# Nanobody design review: an IclR-type target

The target is an HTH iclR-type domain-containing protein from Alphaproteobacteria.

Target sequence: MRDILRSVLLSTARSGRTLTYAELAKQLALQPPHTIHRAGLLLEDLMRDQEAKAEPQLASFVVSRARAGLPTPGFFMLMRELGLYDGPDMGTEARELVEDERARCAQWI

Starting nanobody, numbered sequentially: QLQLVESGGGLVQAGGSMRLSCAASGTILYIDVGWHRQAPGKQRELVARIARDRTDYDDSVKGRFTISRDNTKNTVYLQMNSLKVEDTAVYYCAAAFGLRVNVTVSDYTYWGQGTQVTVSS

Backbone model:
């Protein structure tokens, strides 16, 4: 599952697009119930793996429409837990973090 | 692939100054760039780093060394003032795409070849 998730997000990053959590769950072919929540757990697993490998965070390409295209608060909480970010989960600083992380991914891949 | 080339090292008398340059093959605006050093018989240590608008320094160099960057030249500088014999080392420029609040040497995955700095008494 981690390899499939990584492949989906690499493809997303190369296209310059983003995915919602619901769209990601669908692309992963997750079966009910709780597919969006389970997609979030898979993203957190990938985030920990990328942190351990000193890679930029592909999860920055997965967004919530309810948050004006930002990742969920859970993304920012984990970024802080992993020592990758120390700011808020919305506003200018959060948006800049996410945009910069996507740029780092694009240069990295 | 990102490439880093250090320059500016050499021999300097204690109390003197020297500026090191790290030329990158691509934009450095979004990434973490750190100057590291390794003295003979010692482990490599992070000296200073710059990431976005943030700079951090090892306590041994605070007030004497300044890291800066020129985004138009894709170059990071280390201005070293009030040099001491214990600053003698090979200095390495290194970069990381995984941005961190607190960094260690192992977080840097792209390395230059190094430039020797020798401080004589």
């Amino acid at each position: 599952m981690r390899d499939i998730l990584r492949s989906v997000l690499l493809s997303t990053a190369r296209s310059g697009r983003t995915l919602t959590y619901a769209e990601l769950a669908k692309q992963l072919a997750l079966q009910p119930p709780h597919t969006i929540h389970r997609a979030g757990l898979l993203l957190e697993d990938l985030m920990r793996d990328q942190e351990a490998k000193a890679e930029p965070q592909l999860a920055s390409f997965v967004v919530s429409r309810a948050r004006a295209g930002l990742p969920t608060p859970g993304f920012f909480m984990l970024m802080r837990e992993l020592g990758l970010y120390d700011g808020p989960d919305m506003g200018t600083e959060a948006r800049e973090l996410v945009e910069d992380e996507r740029a780092r991914c694009a240069q990295w891949i | 692939q990102l490439q880093l080339v250090e320059s500016g090292g050499g021999l300097v008398q204690a109390g003197g100054s020297m500026r090191l340059s790290c030329a990158a093959s691509g934009t450095i605006l979004y990434i973490d760039v750190g100057w590291h050093r390794q003295a003979p018989g010692k482990q490599r240590e992070l000296v200073a780093r710059i990431a976005r608008d943030r700079t951090d320094y090892d306590d041994s160099v605070k007030g004497r060394f300044t890291i800066s960057r020129d985004n138009t030249k894709n170059t990071v500088y280390l201005q070293m003032n009030s040099l001491k014999v214990e600053d003698t080392a090979v200095y390495y420029c290194a970069a990381a795409f995984g941005l961190r609040v607190n960094v260690t040497v192992s977080d840097y995955t792209y390395w230059g070849q190094g430039t020797q700095v020798t401080v004589s008494s």

All structures and binding effects here are computed predictions, with none measured experimentally.

## Trial 1

Y30P replaces a CDR1 tyrosine that rests against target Asp100 and Ala103 and hydrogen-bonds through its backbone to target Arg104. The binder bearing Y30P is predicted to hold the target less well than the starting design, which remains the baseline. No reliable pose emerges, so contacts cannot explain the loss.

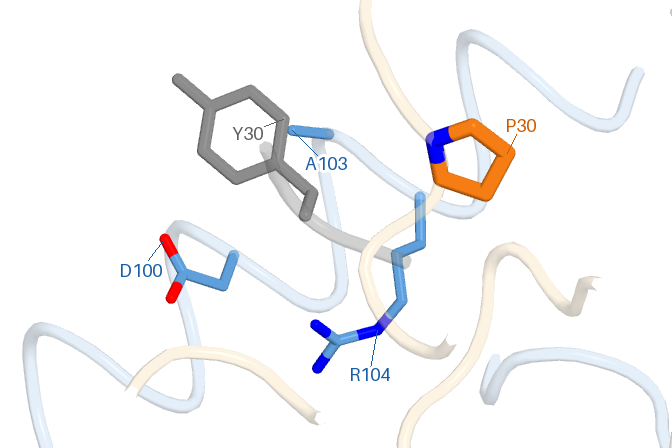
Y30P overlaid on the baseline pose, with the old side chain gray, the new one orange and target Asp100, Ala103 and Arg104 blue. Only one of the repeated predictions is pictured each time, with dashes for its possible hydrogen bonds; the text follows the consensus of the predictions, so the two can differ.

## Trial 2

Y30V puts valine in place of the same tyrosine. The modeled complex is about as stable as before, and the baseline stands. Val30 keeps the tyrosine's contacts and also leans on target Arg104, suggesting that the aromatic ring is dispensable.

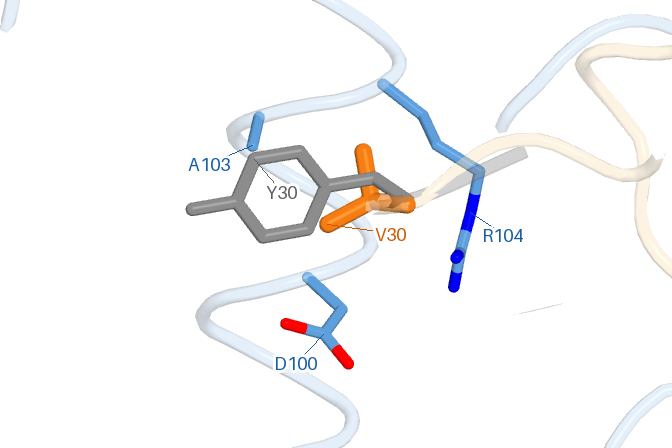
Y30V beside target Asp100, Ala103 and Arg104.

## Trial 3

R52K/L99F changes CDR2 Arg52, salt-bridged to target Glu96 and Asp100, and CDR3 Leu99, which lies against target Arg104. The variant gains predicted affinity and becomes the baseline. Lys52 keeps only the Asp100 bridge, while binder Phe99 and Val101 both pick up target Leu84. Better coverage of this hydrophobic loop residue may help, although the trial isolates neither substitution.

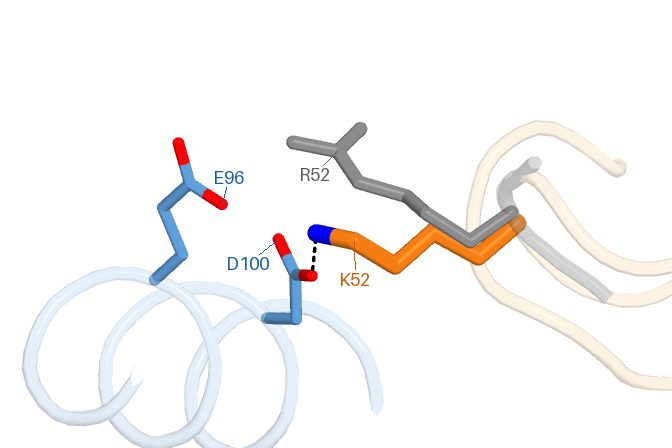
R52K beside target Glu96 and Asp100.

## Trial 4

F99Y/V101R alters Phe99, against target Leu84 and Arg104, and Val101, which lines the target's Gly83 to Asp86 stretch and shares a backbone hydrogen bond with Gly83. The predicted change in binding is a large decrease. Tyr99 retains only Arg104, and Arg101 trades the valine's contacts for a salt bridge to Asp86. One charge pair apparently cannot replace the close fit along this stretch.

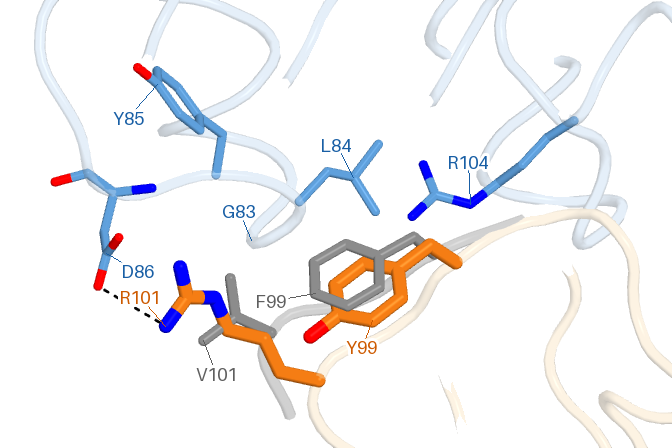
F99Y/V101R with target Gly83, Leu84, Tyr85, Asp86 and Arg104.

## Trial 5

K52R/T55I changes Lys52, paired with target Asp100, and CDR2 Thr55, which has no stable target contact. Against the baseline, predicted binding is about equivalent, and neither substitution is kept. Arg52 makes the same bridge and Ile55 stays unengaged. Either positive residue seems to serve at 52, pointing to Phe99 as the likelier contributor in trial 3.

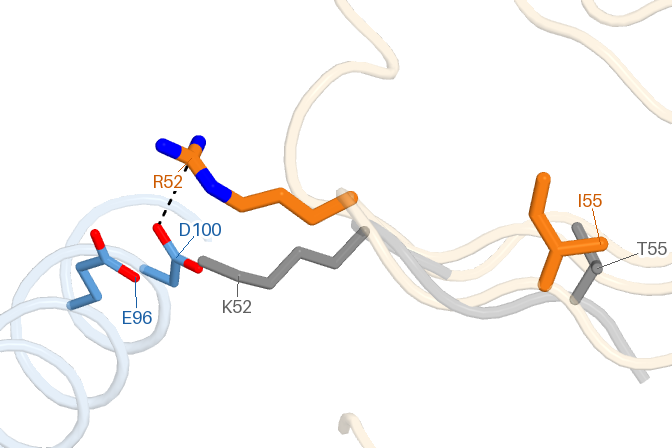
K52R/T55I with target Glu96 and Asp100.

## Trial 6

V101G/T109D removes the valine side chain lining target Gly83 to Asp86 and puts a charge at CDR3 Thr109, which grazes target Lys53 and Ala54. This binder is expected to attach far more weakly than the baseline. It finds no dependable pose. Glycine may cost packing and loosen CDR3, but its effect cannot be separated from the aspartate's.

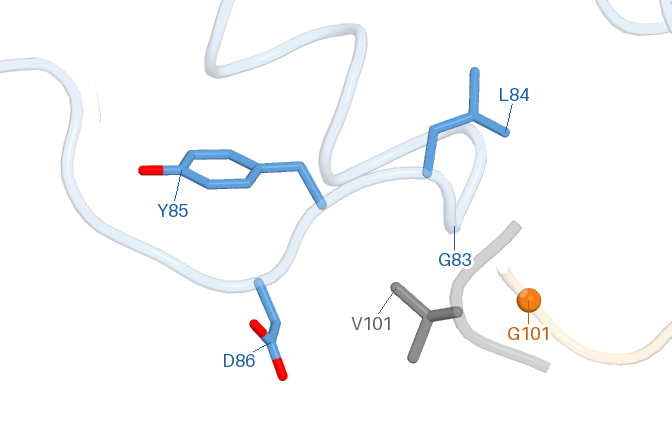
V101G with target Gly83, Leu84, Tyr85 and Asp86.

## Trial 7

K52S/F99Y replaces the lysine bridging to target Asp100 and the phenylalanine on target Leu84 and Arg104. When modeled, the pair destabilizes the complex. Ser52 forms no salt bridge, Tyr99 again misses Leu84, and binder Thr27 loses its backbone hydrogen bond to target Gln107. Both the lost charge and the more polar ring could contribute.

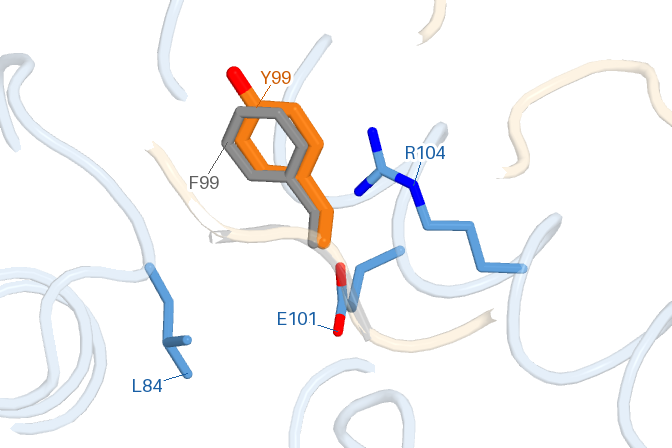
F99Y with target Leu84, Glu101 and Arg104.

## Trial 8

Y30P/A51L/K52R changes Tyr30, on target Asp100 and Ala103, along with the unengaged CDR2 Ala51 and Lys52, the partner of target Asp100. The variant suffers a large loss of predicted affinity. Its placement is uncertain. Trials 1 and 5 make proline a likelier cause than arginine in this background, but nothing is isolated.

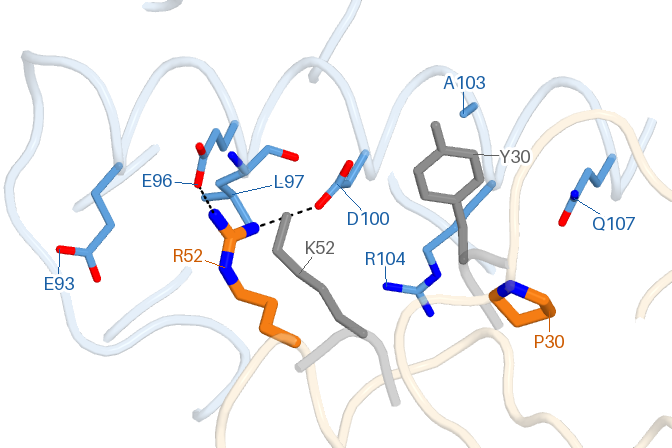
Y30P and K52R with target residues including Glu96, Asp100, Ala103 and Arg104.

## Trial 9

F99L alone replaces the ring touching target Leu84 and Arg104. Computed binding decreases. Leu99 only brushes Leu84, and binder Asp53 now sits near the like-charged target Glu96. With the rest of the binder unchanged, phenylalanine appears to span Leu84 and Arg104 better.

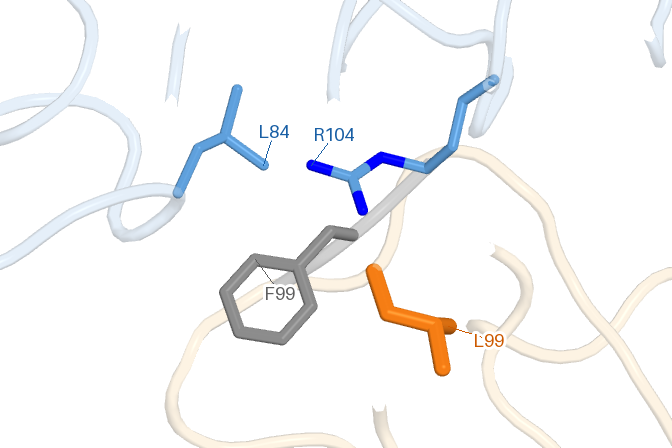
F99L beside target Leu84 and Arg104.

## Trial 10

K52S/V101R exchanges the lysine paired with target Asp100 and the valine along target Gly83 to Asp86. Relative to the baseline, predicted binding is far weaker. No convincing complex forms, plausibly because a salt bridge and a packing site are disturbed together.

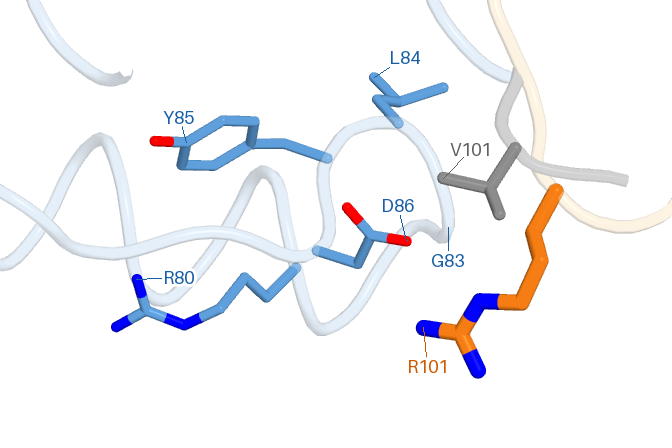
V101R overlaid on the baseline pose, with target Arg80 and Gly83 to Asp86.

## Trial 11

K52S/F99R replaces Lys52, at target Asp100, and Phe99, at target Leu84 and Arg104. The resulting binder is predicted to grip less well than the baseline. Ser52 disengages, while Arg99 keeps both packing partners and bridges to target Asp100 and Glu101. Backbone hydrogen bonds rearrange, with those to target Gln107 and Ala54 lost. The new bridges may not offset these losses and the repulsion between Arg99 and target Arg104.

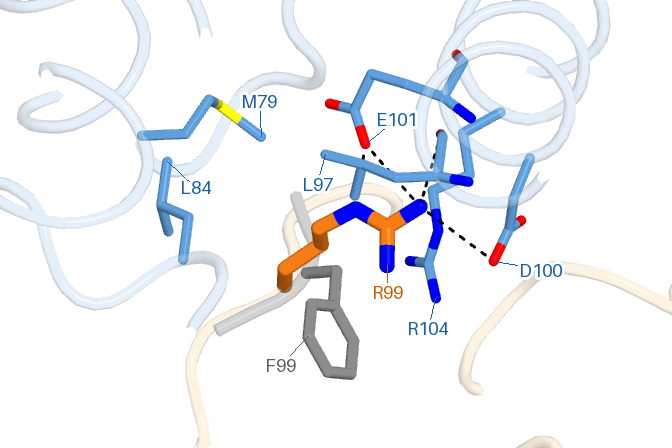
F99R with target residues including Leu84, Asp100, Glu101 and Arg104.

## Trial 12

F99E/T109D places acids at Phe99, on target Leu84 and Arg104, and Thr109, at the edge of target Lys53 and Ala54. The modeled complex is greatly destabilized. There is no trustworthy pose to inspect, though a carboxylate probably suits the Leu84 surface poorly, and Asp109 may share responsibility.

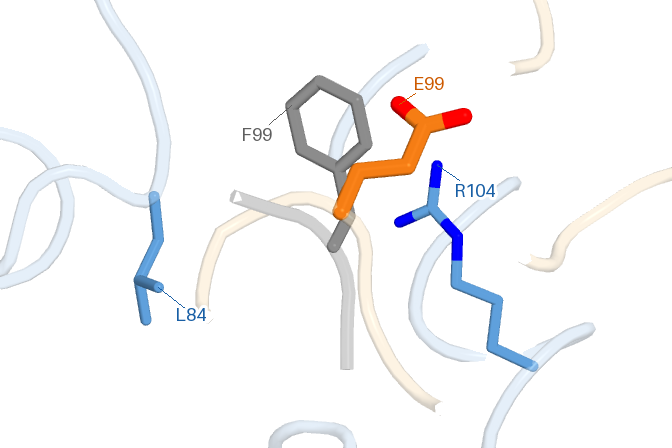
F99E overlaid on the baseline pose, with target Leu84 and Arg104.

## Trial 13

L29E/Y30P/F99L changes CDR1 Leu29, which has no lasting target contact, Tyr30, on target Asp100 and Ala103, and Phe99, on target Leu84 and Arg104. Predicted affinity rises, and this variant becomes the baseline.

Pro30 meets Asp100 and keeps the backbone hydrogen bond to Arg104, while Leu99 reaches both Leu84 and Arg104. Target Gln107 leaves binder Thr27 for Ile31 and Leu2, forming a backbone hydrogen bond with the latter. Binder Val101 loses its bond to target Gly83.

Y30P and F99L were each unfavorable alone, so context evidently matters. Glu29 makes no steady contact, but it may help CDR1 accommodate proline.

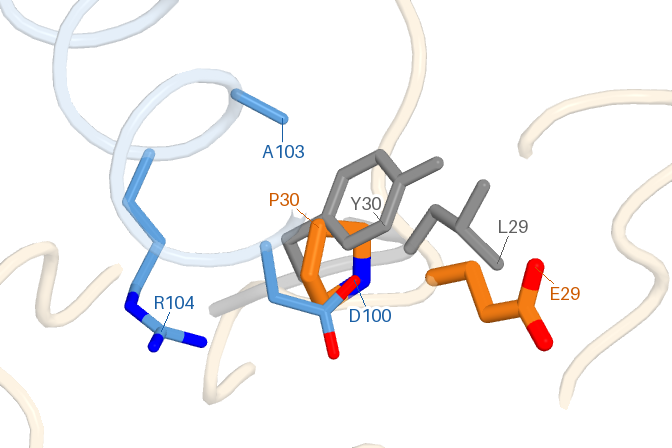
L29E and Y30P with target Asp100, Ala103 and Arg104.

## Trial 14

I31F/F97L enlarges Ile31, against target Gln107, and shrinks CDR3 Phe97, nestled among target Pro56, Gln107 and Trp108. The computed effect on binding is a steep decrease. The binder has no well-defined pose. Crowding at 31 and lost aromatic packing at 97 are both plausible causes.

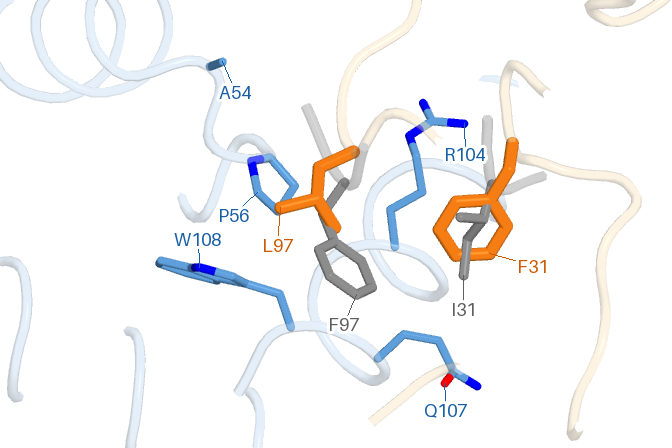
I31F/F97L with target Ala54, Pro56, Arg104, Gln107 and Trp108.

## Trial 15

T55I/V101R changes the unengaged Thr55 and Val101, which now only skims target Gly83. Compared with the baseline, the variant is predicted to bind much more weakly. It cannot be placed reliably. Since Ile55 was tolerated in trial 5, the bulky, charged Arg101 is the likelier cause.

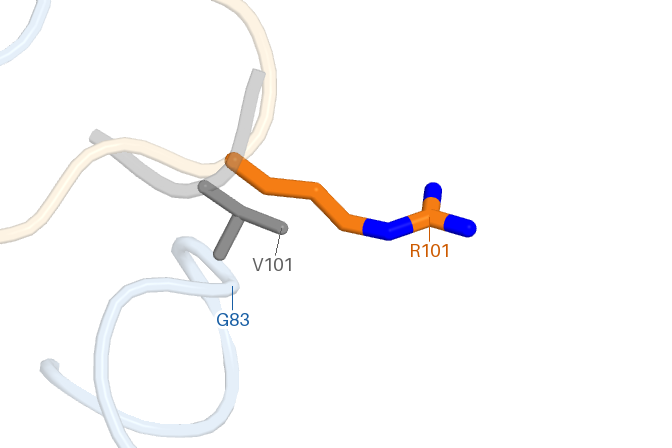
V101R overlaid on the baseline pose, with target Gly83.

## Trial 16

G26L/L99W enlarges CDR1 Gly26, in faint contact with target Gln107, and Leu99, on target Leu84 and Arg104. This binder is expected to adhere less well than the baseline. Leu26 remains peripheral, Trp99 misses Leu84, and binder Leu2 and Pro30 release target Gln107 and Asp100, respectively. Binder Val101 regains its bond to target Gly83, apparently without compensating. Tryptophan may be too bulky here.

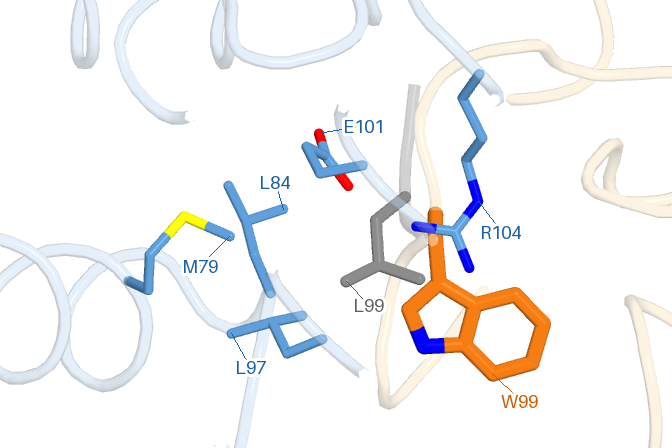
L99W with target Met79, Leu84, Leu97, Glu101 and Arg104.

## Trial 17

A51L lengthens a CDR2 alanine that has no consistent target contact. In the model, it stabilizes the complex, and it joins the baseline. Leu51 lightly touches target Arg104, and binder Val101 settles against target Gly83. These small changes hardly explain the gain, though leucine may support the binding loops indirectly.

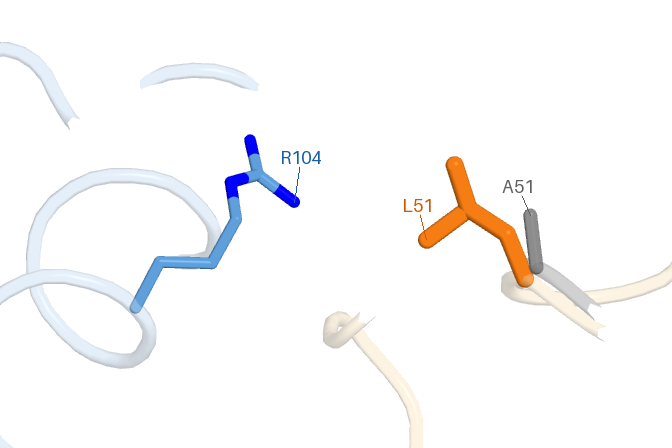
A51L beside target Arg104.

## Trial 18

F97D/R100H/D107E changes three CDR3 residues. Phe97 sits among target Pro56, Gln107 and Trp108, Arg100 holds target Glu51 by a salt bridge and a hydrogen bond to its backbone, and Asp107 grazes target Ala54. The variant shows a large loss of predicted affinity. No credible pose results. An acid in the aromatic site and a shorter, mostly neutral histidine at 100 could each be costly.

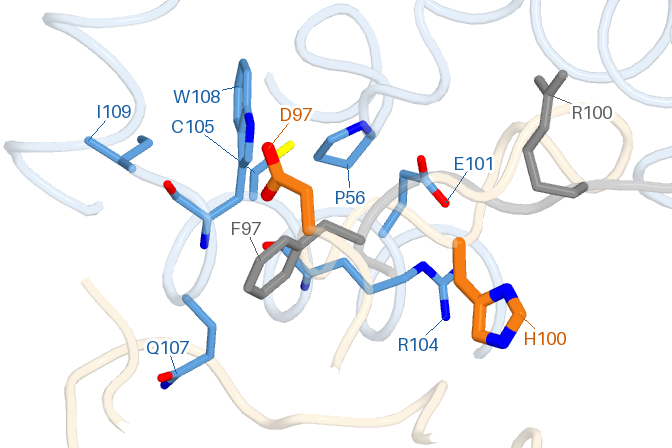
F97D and R100H overlaid on the baseline pose, with target residues including Pro56, Gln107 and Trp108.

## Trial 19

K52Y/F97I replaces Lys52, now bridging target Glu96 and Asp100, and Phe97, on target Pro56, Gln107 and Trp108. Predicted binding decreases sharply. The pose shifts, and Tyr52 offers hydrogen bonds to target Asp100 and Arg104 instead of salt bridges. Ile97 keeps the ring's partners and adds Arg104, which binder Ile31 loses. Touching the same residues is probably insufficient without matching charge and shape.

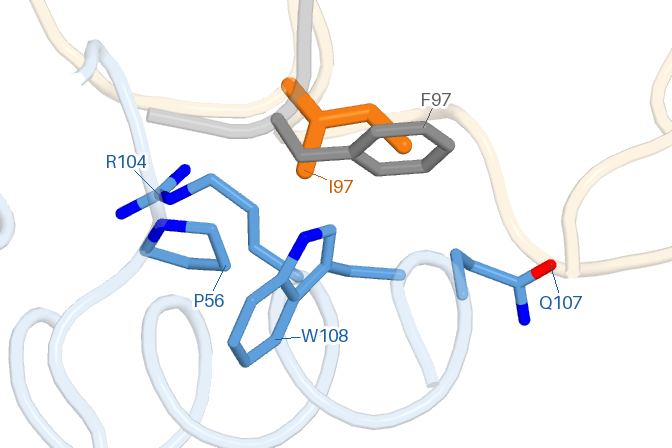
F97I with target Pro56, Arg104, Gln107 and Trp108.

## What the target wants

The best design is the trial 17 variant, carrying L29E/Y30P/A51L/R52K. It is predicted to bind far better than the start, through a confidently modeled interface.

Final sequence: QLQLVESGGGLVQAGGSMRLSCAASGTIEPIDVGWHRQAPGKQRELVARILKDRTDYDDSVKGRFTISRDNTKNTVYLQMNSLKVEDTAVYYCAAAFGLRVNVTVSDYTYWGQGTQVTVSS

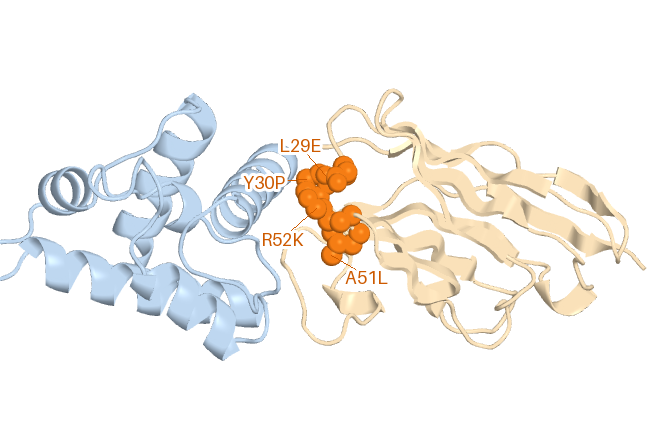
The final complex, with the target pale blue, the binder pale orange and side chains that differ from the start as orange spheres.

The predictions favor a CDR3 with aromatic Phe97 against target Pro56, Gln107 and Trp108, positive Arg100 at target Glu51, and compact, hydrophobic Val101 beside target Gly83. Binder position 99 does best with a nonpolar side chain spanning target Leu84 and Arg104, either phenylalanine or leucine depending on context. Position 52 favors lysine or arginine facing the target's acidic helix residues Glu96 and Asp100.

Backbone hydrogen bonds from binder Leu2, Pro30 and Gly98 to target Gln107, Arg104 and Ala54, respectively, round out the interface. Pro30 is favored only in designs that also carry Glu29, and Leu51 helps in that background.

The predictions argue against removing the charge at binder position 52, replacing Phe97, putting charged or larger aromatic residues at 99, and using glycine or arginine at 101. These cautions rest on combined substitutions, so their individual costs remain uncertain.